The nanobody covers a mixed surface on its target, a bacterial protein of the nuclear transport factor 2 family. Helices near the start of the target chain offer leucine and phenylalanine side chains, while nearby strands and loops add a tryptophan and several acidic groups. All structures and binding outcomes here come from computation, and none has been measured.

Target sequence: MNHFIQLLEEELLSADVRQSREKMDQFLSADFFEFGSSGKTYDKKSVLENLRQLELKNSQIADFTIVVEEESLVICSYRLLLNSFPHSFRSSVWCNNNDEWQMRFHQASKID

Starting nanobody sequence: EVQLVESGGGLVQAGGSLRLSCVASGIPLSRLALAWYRQPPGNERDWVATIINFYPKYADSVKGRFTVSRDNAKNTLYLQMNSLEPEDTATYYCWDRSRDIWGQGTLVTVSS

Structure prediction before any mutation:
């Protein structure tokens, strides 16, 4: 029903993961970086240092799509809803390293 | 074709241990979102443990006694069950959440 990568995205949105430095560290590749919806850029270090500021109330993934799927690479896109309202379009690059999938890149674009 | 086959069930005395196996075929284990469920006689299936990527989660009733792990080279998910109690008696199932595929189950009977 739901692609494995969608389940990983849902885990990353959960409070259990977002509030755990150890878990976030394991979900993100060493060279992870992202463009946030505000236009700011973040790397793995800055994400791990700001976990308390990553509160996402009632987040939901809509319109999840696999853009590219290869043996060790998946590119996906979706809409993020916060409190049931459209917030942003999202895309992610996931890489498989030693049978462990980690997010390599994430980009958010505001929905007007 | 994705298939899940459980094994390792049997009769064990209270306080004993068993290890269950779930062998996946048709897809690498790293692309599955696997869980263990159990169905006590005459009851509904209850969640036992989930592993997605590298973090397991456990039902409160089994925390500290059961350990889920996987061996990607053998394409196998394990459930190590220690300190077994008669209440653990059930048919144990392996489930892939992403495809909604169940194994056939393996019966565990814990005698007092």

Residues are numbered sequentially along each chain, without an antibody numbering scheme. At the start, the binder's CDR1 uses S30 to reach target D99 and W101, and R31 to reach target E69, E70 and E71. Its CDR2 lies across target L7, L8, E11, K23, Q26, F27 and E100. In CDR3, R97 meets target L7 and E10, while framework residues R70 and N72 meet target E100 and D99. Every mutation is in the binder, and each design is made from the running best and compared with it.

What is the predicted effect of A33V on complex formation with the target?

Result: Complex formation is predicted to be favoured. In CDR1, alanine only grazes target L7, whereas valine rests against both F4 and L7. Its extra methyl groups probably fill spare room beside these hydrophobic helix residues. Elsewhere, binder N72 gains a hydrogen bond to the backbone of target D99, while binder I52 and N53 lose contact with target L8. A33V is carried forward into the running best.

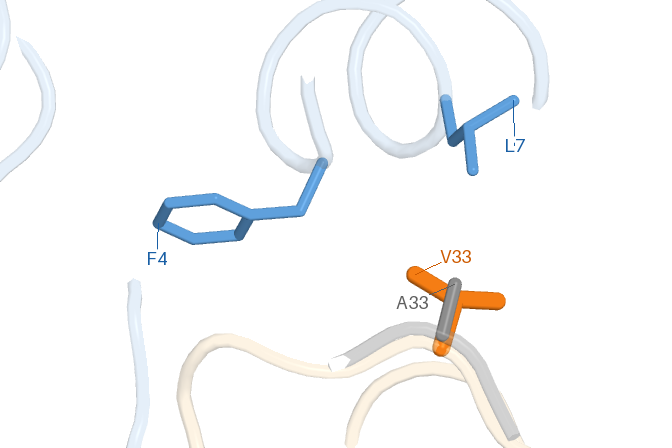
A33V beside target F4 and L7, with the old side chain in gray, the new one in orange and target residues in blue. Each close-up shows one of several predicted models, with close polar atoms joined by dashes; a bond that most other predictions lack is treated as absent in the text.

Does I52P with R99Q improve complementarity at the interface?

Result: No, predicted binding worsens greatly. I52 in CDR2 lies against target E11, but proline only brushes E11 and L8. In CDR3, glutamine keeps little of the contact that R99 makes with target M1. Binder Y55 also loses a hydrogen bond to target K23. Proline may constrain the loop as well as covering less surface, though either mutation could be responsible. Neither is kept.

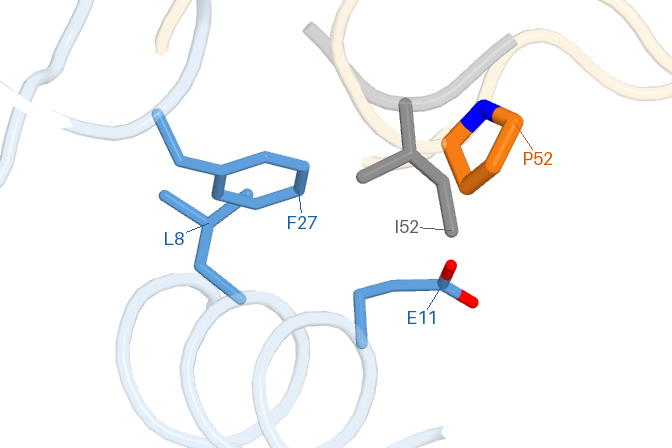
I52P near target L8, E11 and F27.

Could you assess whether R97I makes a better or a worse binder?

Result: A much worse binder, by prediction. R97 in CDR3 does two jobs, laying its long side chain against target L7 and forming a salt bridge with target E10. Isoleucine is uncharged and hardly reaches L7. The backbone hydrogen bond between binder S98 and target N2 also disappears, and new CDR2 contacts do not compensate. The site seems to reward both reach and positive charge, and R97 stays.

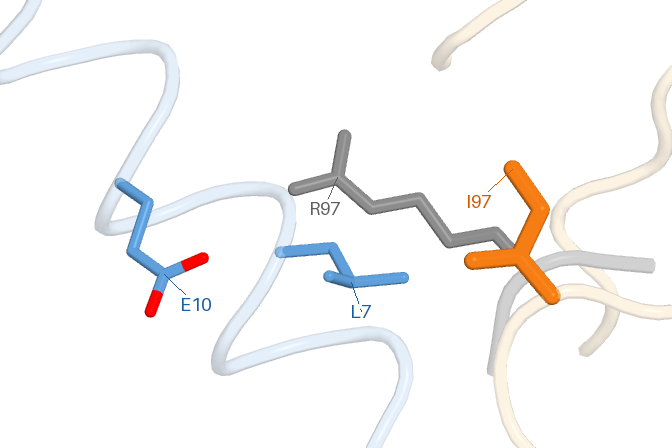
R97I near target L7 and E10.

We need a binder at least as good as the running best. Does F54N with K57Y clear that bar?

Result: No, it is predicted to fall short. In CDR2, asparagine keeps the contact that F54 has with target E100 and adds a hydrogen bond. Tyrosine at 57, however, trades the salt bridge to target E11 for contact with target K23, and binder Y55 loses hydrogen bonds to target D16 and K23. The lost charge pair is a plausible cost, but it is not tested alone. Both mutations are dropped.

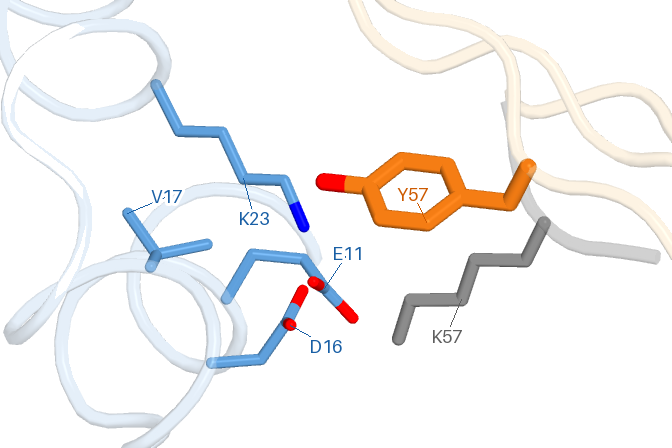
K57Y among target E11, D16, V17 and K23.

Does N53Q with R97S leave the binder holding the target better or worse than the running best?

Result: Worse, according to the prediction. Glutamine at 53 in CDR2 preserves the hydrogen bond to the backbone of target W101 and the contact with E100, and its extra length reaches target L8 and W101. Serine at 97 gives up the salt bridge to target E10 and only skims M1 and L7. Given the result for R97I, losing the arginine probably outweighs anything glutamine adds. The running best is unchanged.

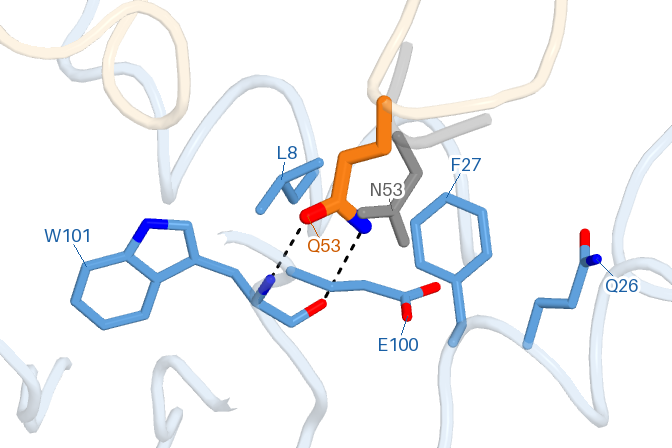
N53Q among target L8, Q26, F27, E100 and W101.

Will the target be bound less tightly after V33L?

Result: Yes, far less tightly in the model. Valine touches target F4 and L7, while the larger leucine touches only L7. Hydrogen bonds from binder N72 to target D99 and from binder S98 to target N2 are lost too. Since valine beats both alanine and leucine, this CDR1 position appears to need a particular size and shape of hydrophobic group. V33 stays.

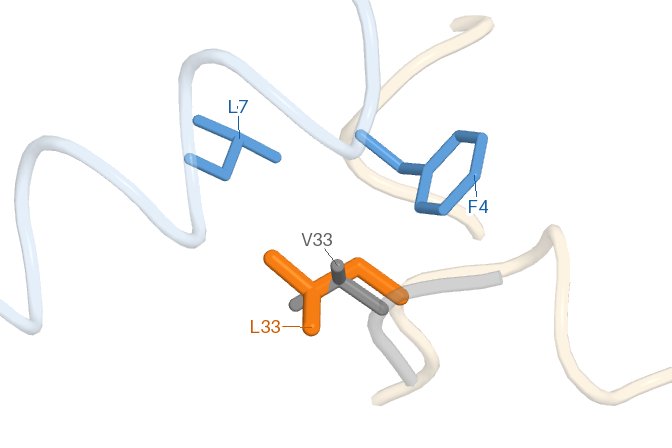
V33L beside target F4 and L7.

What is the predicted effect of R97S alone on complex formation?

Result: Complex formation is predicted to be strongly disfavoured. The model cannot place this binder reliably, so the new contacts are unknown. Serine has neither the length nor the charge that arginine brings to target L7 and E10, which fits the other substitutions here. The milder loss when N53Q accompanies R97S hints that glutamine helps, although the uncertain structure calls for caution. R97S is discarded.

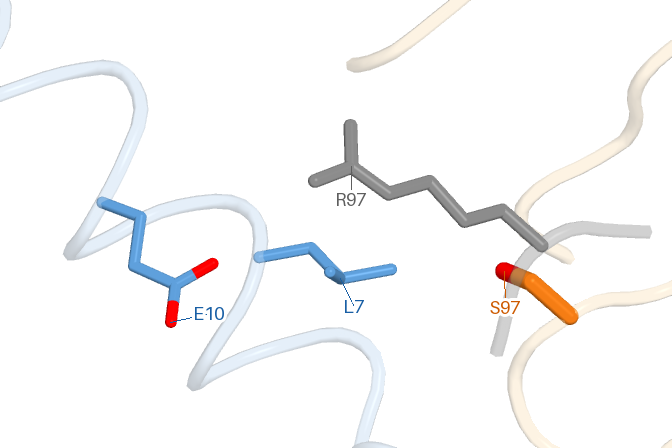
R97S with target L7 and E10.

Does S98R improve complementarity at the interface?

Result: No, predicted binding worsens. S98 in CDR3 touches target F4 and makes a backbone hydrogen bond with target N2. Arginine keeps F4 but loses that bond, and the binder shifts position. The new side chain pairs with target E69 and the backbone of E70 and E71, while binder R31 loses its links to F4, E69 and E71. The arginines seem to compete for the same acidic site, so the new salt bridge merely replaces an existing one. S98 stays.

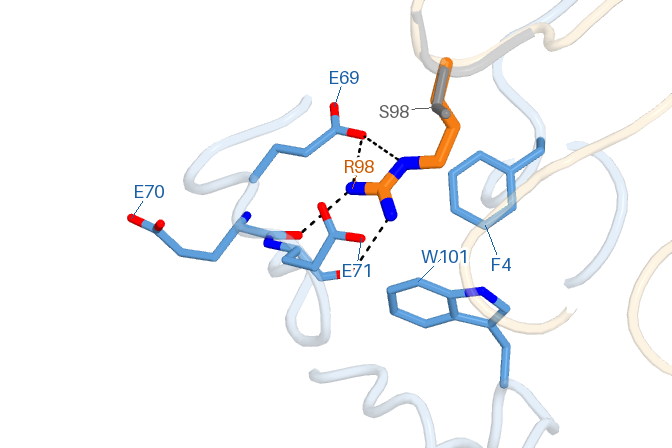
S98R near target F4, E69, E70, E71 and W101, with the old binder laid onto the new pose.

Could you assess whether N53Q with F54R makes a better or a worse binder?

Result: A better binder, by prediction. Glutamine keeps the hydrogen bond to the backbone of target W101 and exchanges contact with E100 for contact with L8 and F27. Next to it in CDR2, phenylalanine only leans on target E100, whereas arginine also forms a salt bridge with it and touches Q26. A longer amide and a complementary charge both make chemical sense here, and their shares of the gain cannot be separated. Both join the running best.

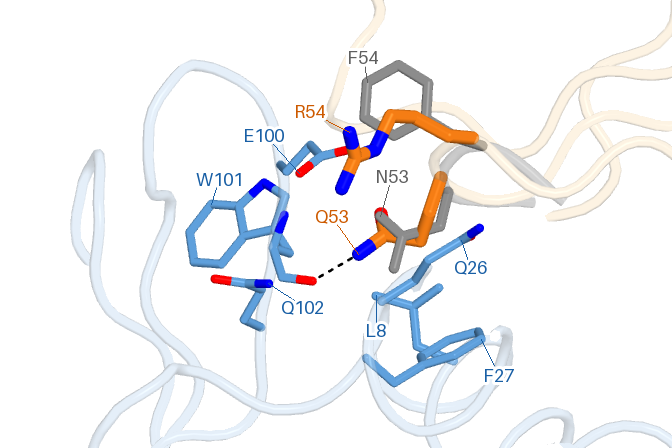
N53Q and F54R among target L8, Q26, F27, E100 and W101.

Is the R31I variant at least as good as the running best?

Result: No, it is predicted to fall far short. R31 in CDR1 lies against target F4 and W101, forms a salt bridge with E69, and donates hydrogen bonds to the backbone of E70 and E71. Isoleucine keeps the hydrophobic contacts but can make none of the polar ones, and binder S98 loses its bond to target N2. The charged tip of arginine evidently matters, so R31 stays.

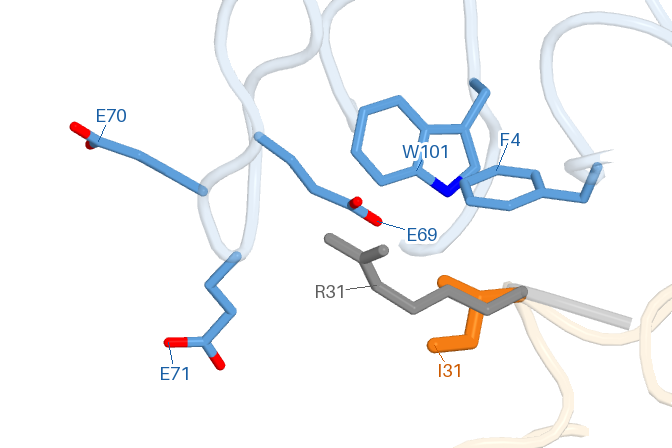
R31I among target F4, E69, E70, E71 and W101.

Does P28S with L32M leave binding better or worse than in the running best?

Result: Neither; predicted binding looks about equal. These CDR1 positions make no lasting contact with the target before or after mutation, which probably explains the tolerance. Binder Q53 moves its contact from target F27 to W101 without evident benefit. The pair is not adopted.

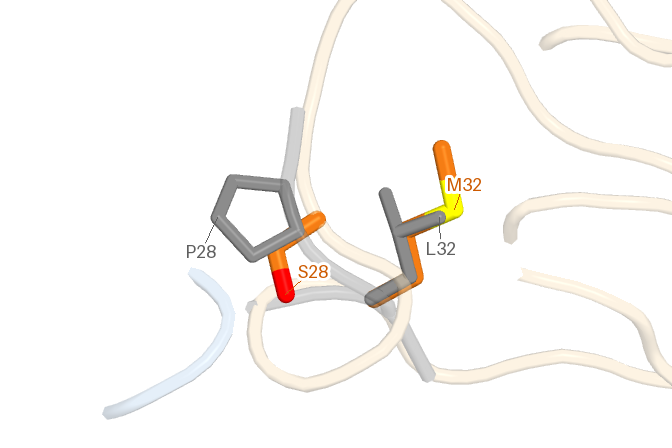
P28S and L32M, with no target residue close enough to be drawn.

Will the target be bound less tightly after P56I?

Result: No, about equally tightly in the model. Position 56 sits between CDR2 residues that meet the target, yet neither proline nor isoleucine makes a persistent contact itself. Binder Q53 again swaps target F27 for W101. Added hydrophobic surface seems to achieve little when it has no partner, and P56 stays.

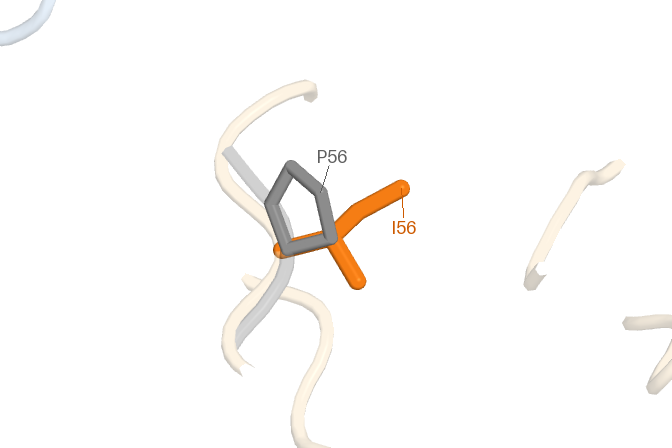
P56I, with no target residue close enough to be drawn.

What is the predicted effect of R54L with K57Y on complex formation?

Result: Complex formation is predicted to be disfavoured. Leucine at 54 keeps target Q26 but loses E100 and its salt bridge. Tyrosine at 57 replaces the salt bridge to target E11 with hydrogen bonds to E11 and D16. Binder S98 also loses its bond to target N2. Neutral groups appear to be poor substitutes for the positive charges of CDR2, though the cost cannot be assigned to one position. Neither mutation is kept.

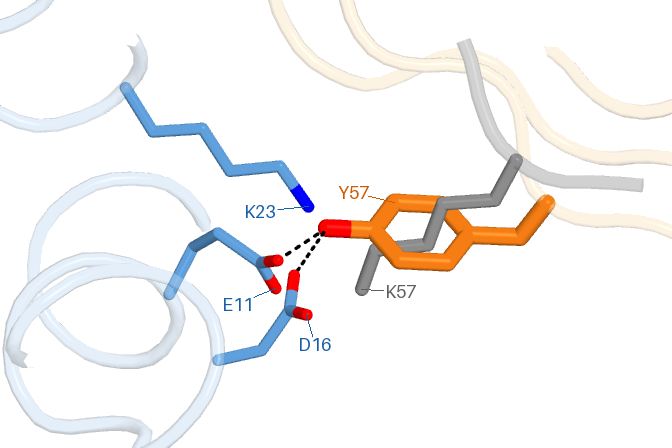
K57Y near target E11, D16 and K23.

Does R31Y with Y55Q improve complementarity at the interface?

Result: No, predicted binding worsens. Tyrosine at 31 retains target F4, W101 and the hydrogen bond to the E71 backbone, but loses the E69 salt bridge and the bond to E70. In CDR2, glutamine at 55 still touches target K23 and turns a contact with Q26 into a hydrogen bond. The loss is smaller than with R31I, perhaps because tyrosine keeps some polar bonding, although Y55Q may also contribute. Both are dropped.

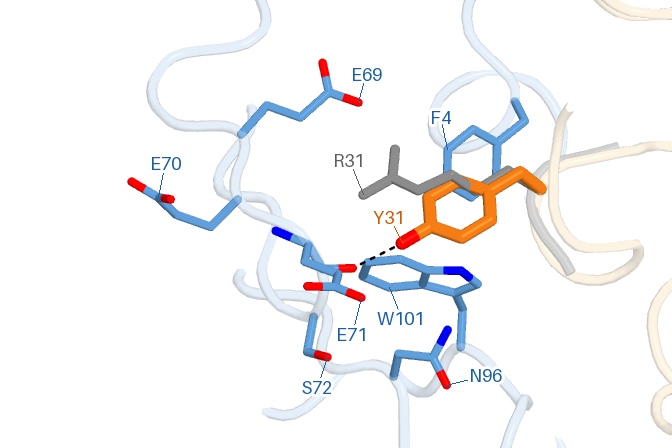
R31Y among target F4, E69, E70, E71 and W101.

Could you assess whether S98D with R99K makes a better or a worse binder?

Result: A much worse binder, by prediction. S98 contacts target N2 and F4, and R99 contacts target M1, but neither replacement stays in touch with the target. The binder shifts, and its R31 leaves target F4 and E69 to pair with target D99. A new negative charge may be unwelcome near so acidic a surface, though the subtler R99K change cannot be excluded. The running best is unchanged.

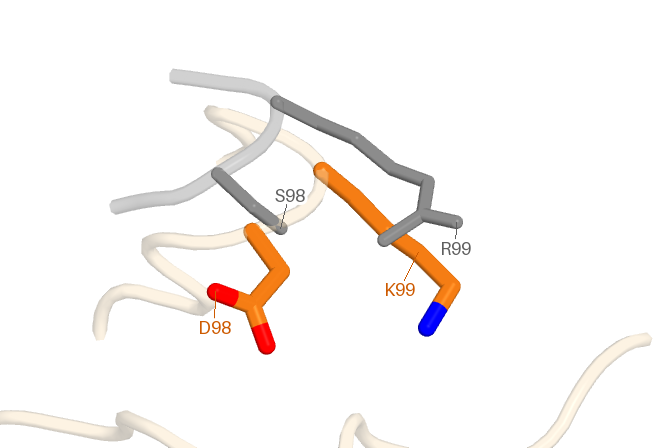
S98D and R99K, with the old binder laid onto the new pose and no target residue close enough to be drawn.

Does I52N with R54Y meet the standard set by the running best?

Result: No, it is predicted to fall far short. Asparagine at 52 replaces isoleucine's contact with target E11 by a hydrogen bond. Tyrosine at 54 loses the salt bridge to target E100, but touches Q26, F27 and E100 and bonds to the backbone of Q26 and W101. The contacts alone do not explain so large a loss. Burying a polar group at 52 or removing the charge at 54 could each be costly, and neither mutation is kept.

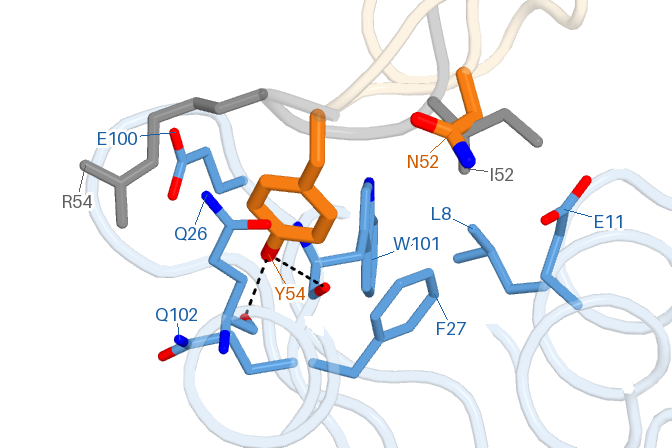
R54Y and I52N among target L8, E11, Q26, F27, E100 and W101.

Does L32M with Y55I leave binding better or worse than in the running best?

Result: Better, according to the prediction. Position 32 remains out of steady contact. At 55, tyrosine lies against target K23 and Q26, while isoleucine keeps K23 and reaches F27, a natural partner for a hydrophobic side chain. Binder Q53 moves from target F27 to W101, and binder S30 gains a backbone hydrogen bond to W101. Y55I is the likelier contributor, since L32M makes little difference when paired with P28S, but it is not tested alone. Both are carried forward.

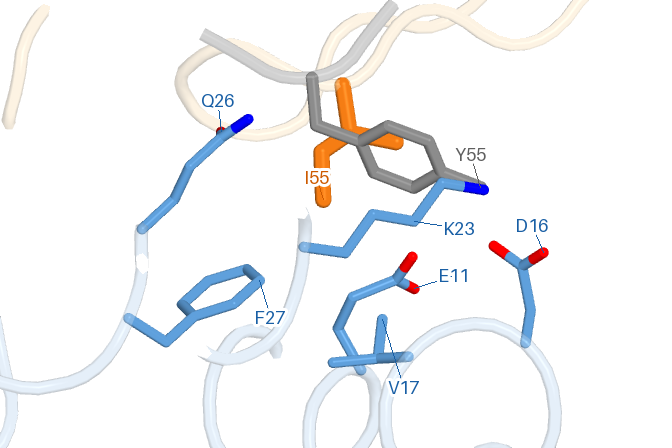
Y55I near target K23, Q26 and F27.

Will the target be bound less tightly after Q53N with S98I?

Result: Yes, less tightly in the model. The shorter asparagine at 53 touches target F27 but loses L8, W101 and the hydrogen bond to the W101 backbone. Binder S30 loses its bond to W101 as well. Isoleucine at 98 extends serine's contact with target F4 to M1 and L7. Weaker anchoring at W101 may outweigh that added contact, or the extra bulk may itself be a burden. Both mutations are dropped.

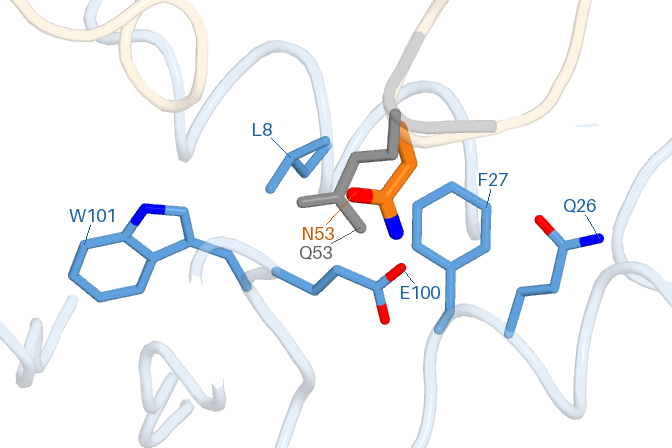
Q53N among target L8, Q26, F27, E100 and W101.

The best design overall carries L32M, A33V, N53Q, F54R and Y55I. It is predicted to bind far better than the starting nanobody, and its interface is modelled with confidence.

Final nanobody sequence: EVQLVESGGGLVQAGGSLRLSCVASGIPLSRMVLAWYRQPPGNERDWVATIIQRIPKYADSVKGRFTVSRDNAKNTLYLQMNSLEPEDTATYYCWDRSRDIWGQGTLVTVSS

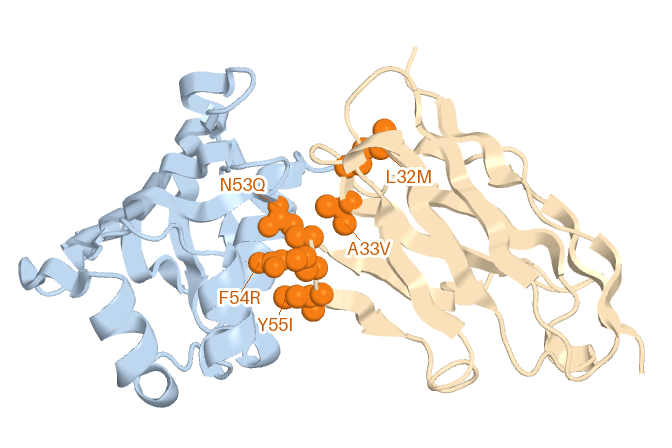
The whole final complex, with the target in pale blue, the binder in pale orange and the side chains that differ from the start as orange spheres.

For this target, the predictions favour long, positively charged side chains facing the acidic groups. Binder R31 has the clearest role, joining target E69 and the neighbouring backbone while lying against F4 and W101. Binder R97 is also hard to replace, although the final model shows only its contact with target L7, without the earlier salt bridge to E10. Binder R54 and K57 pair with target E100 and E11, but the evidence for them comes from combined mutations.

Between these charges, the predictions favour a close fit: valine at binder position 33 against target L7, isoleucine at 52 against E11, and probably isoleucine at 55 against K23 and F27. Glutamine at 53 seems to have the right length to reach target L8 while bonding to the W101 backbone, and a small serine suits 98 beside target F4. Binder positions 28, 32 and 56 tolerate the changes tried. The predictions discourage removing the positive charges, enlarging position 33 to leucine, or adding a charge at 98 that may pull the binder away from the site R31 already holds.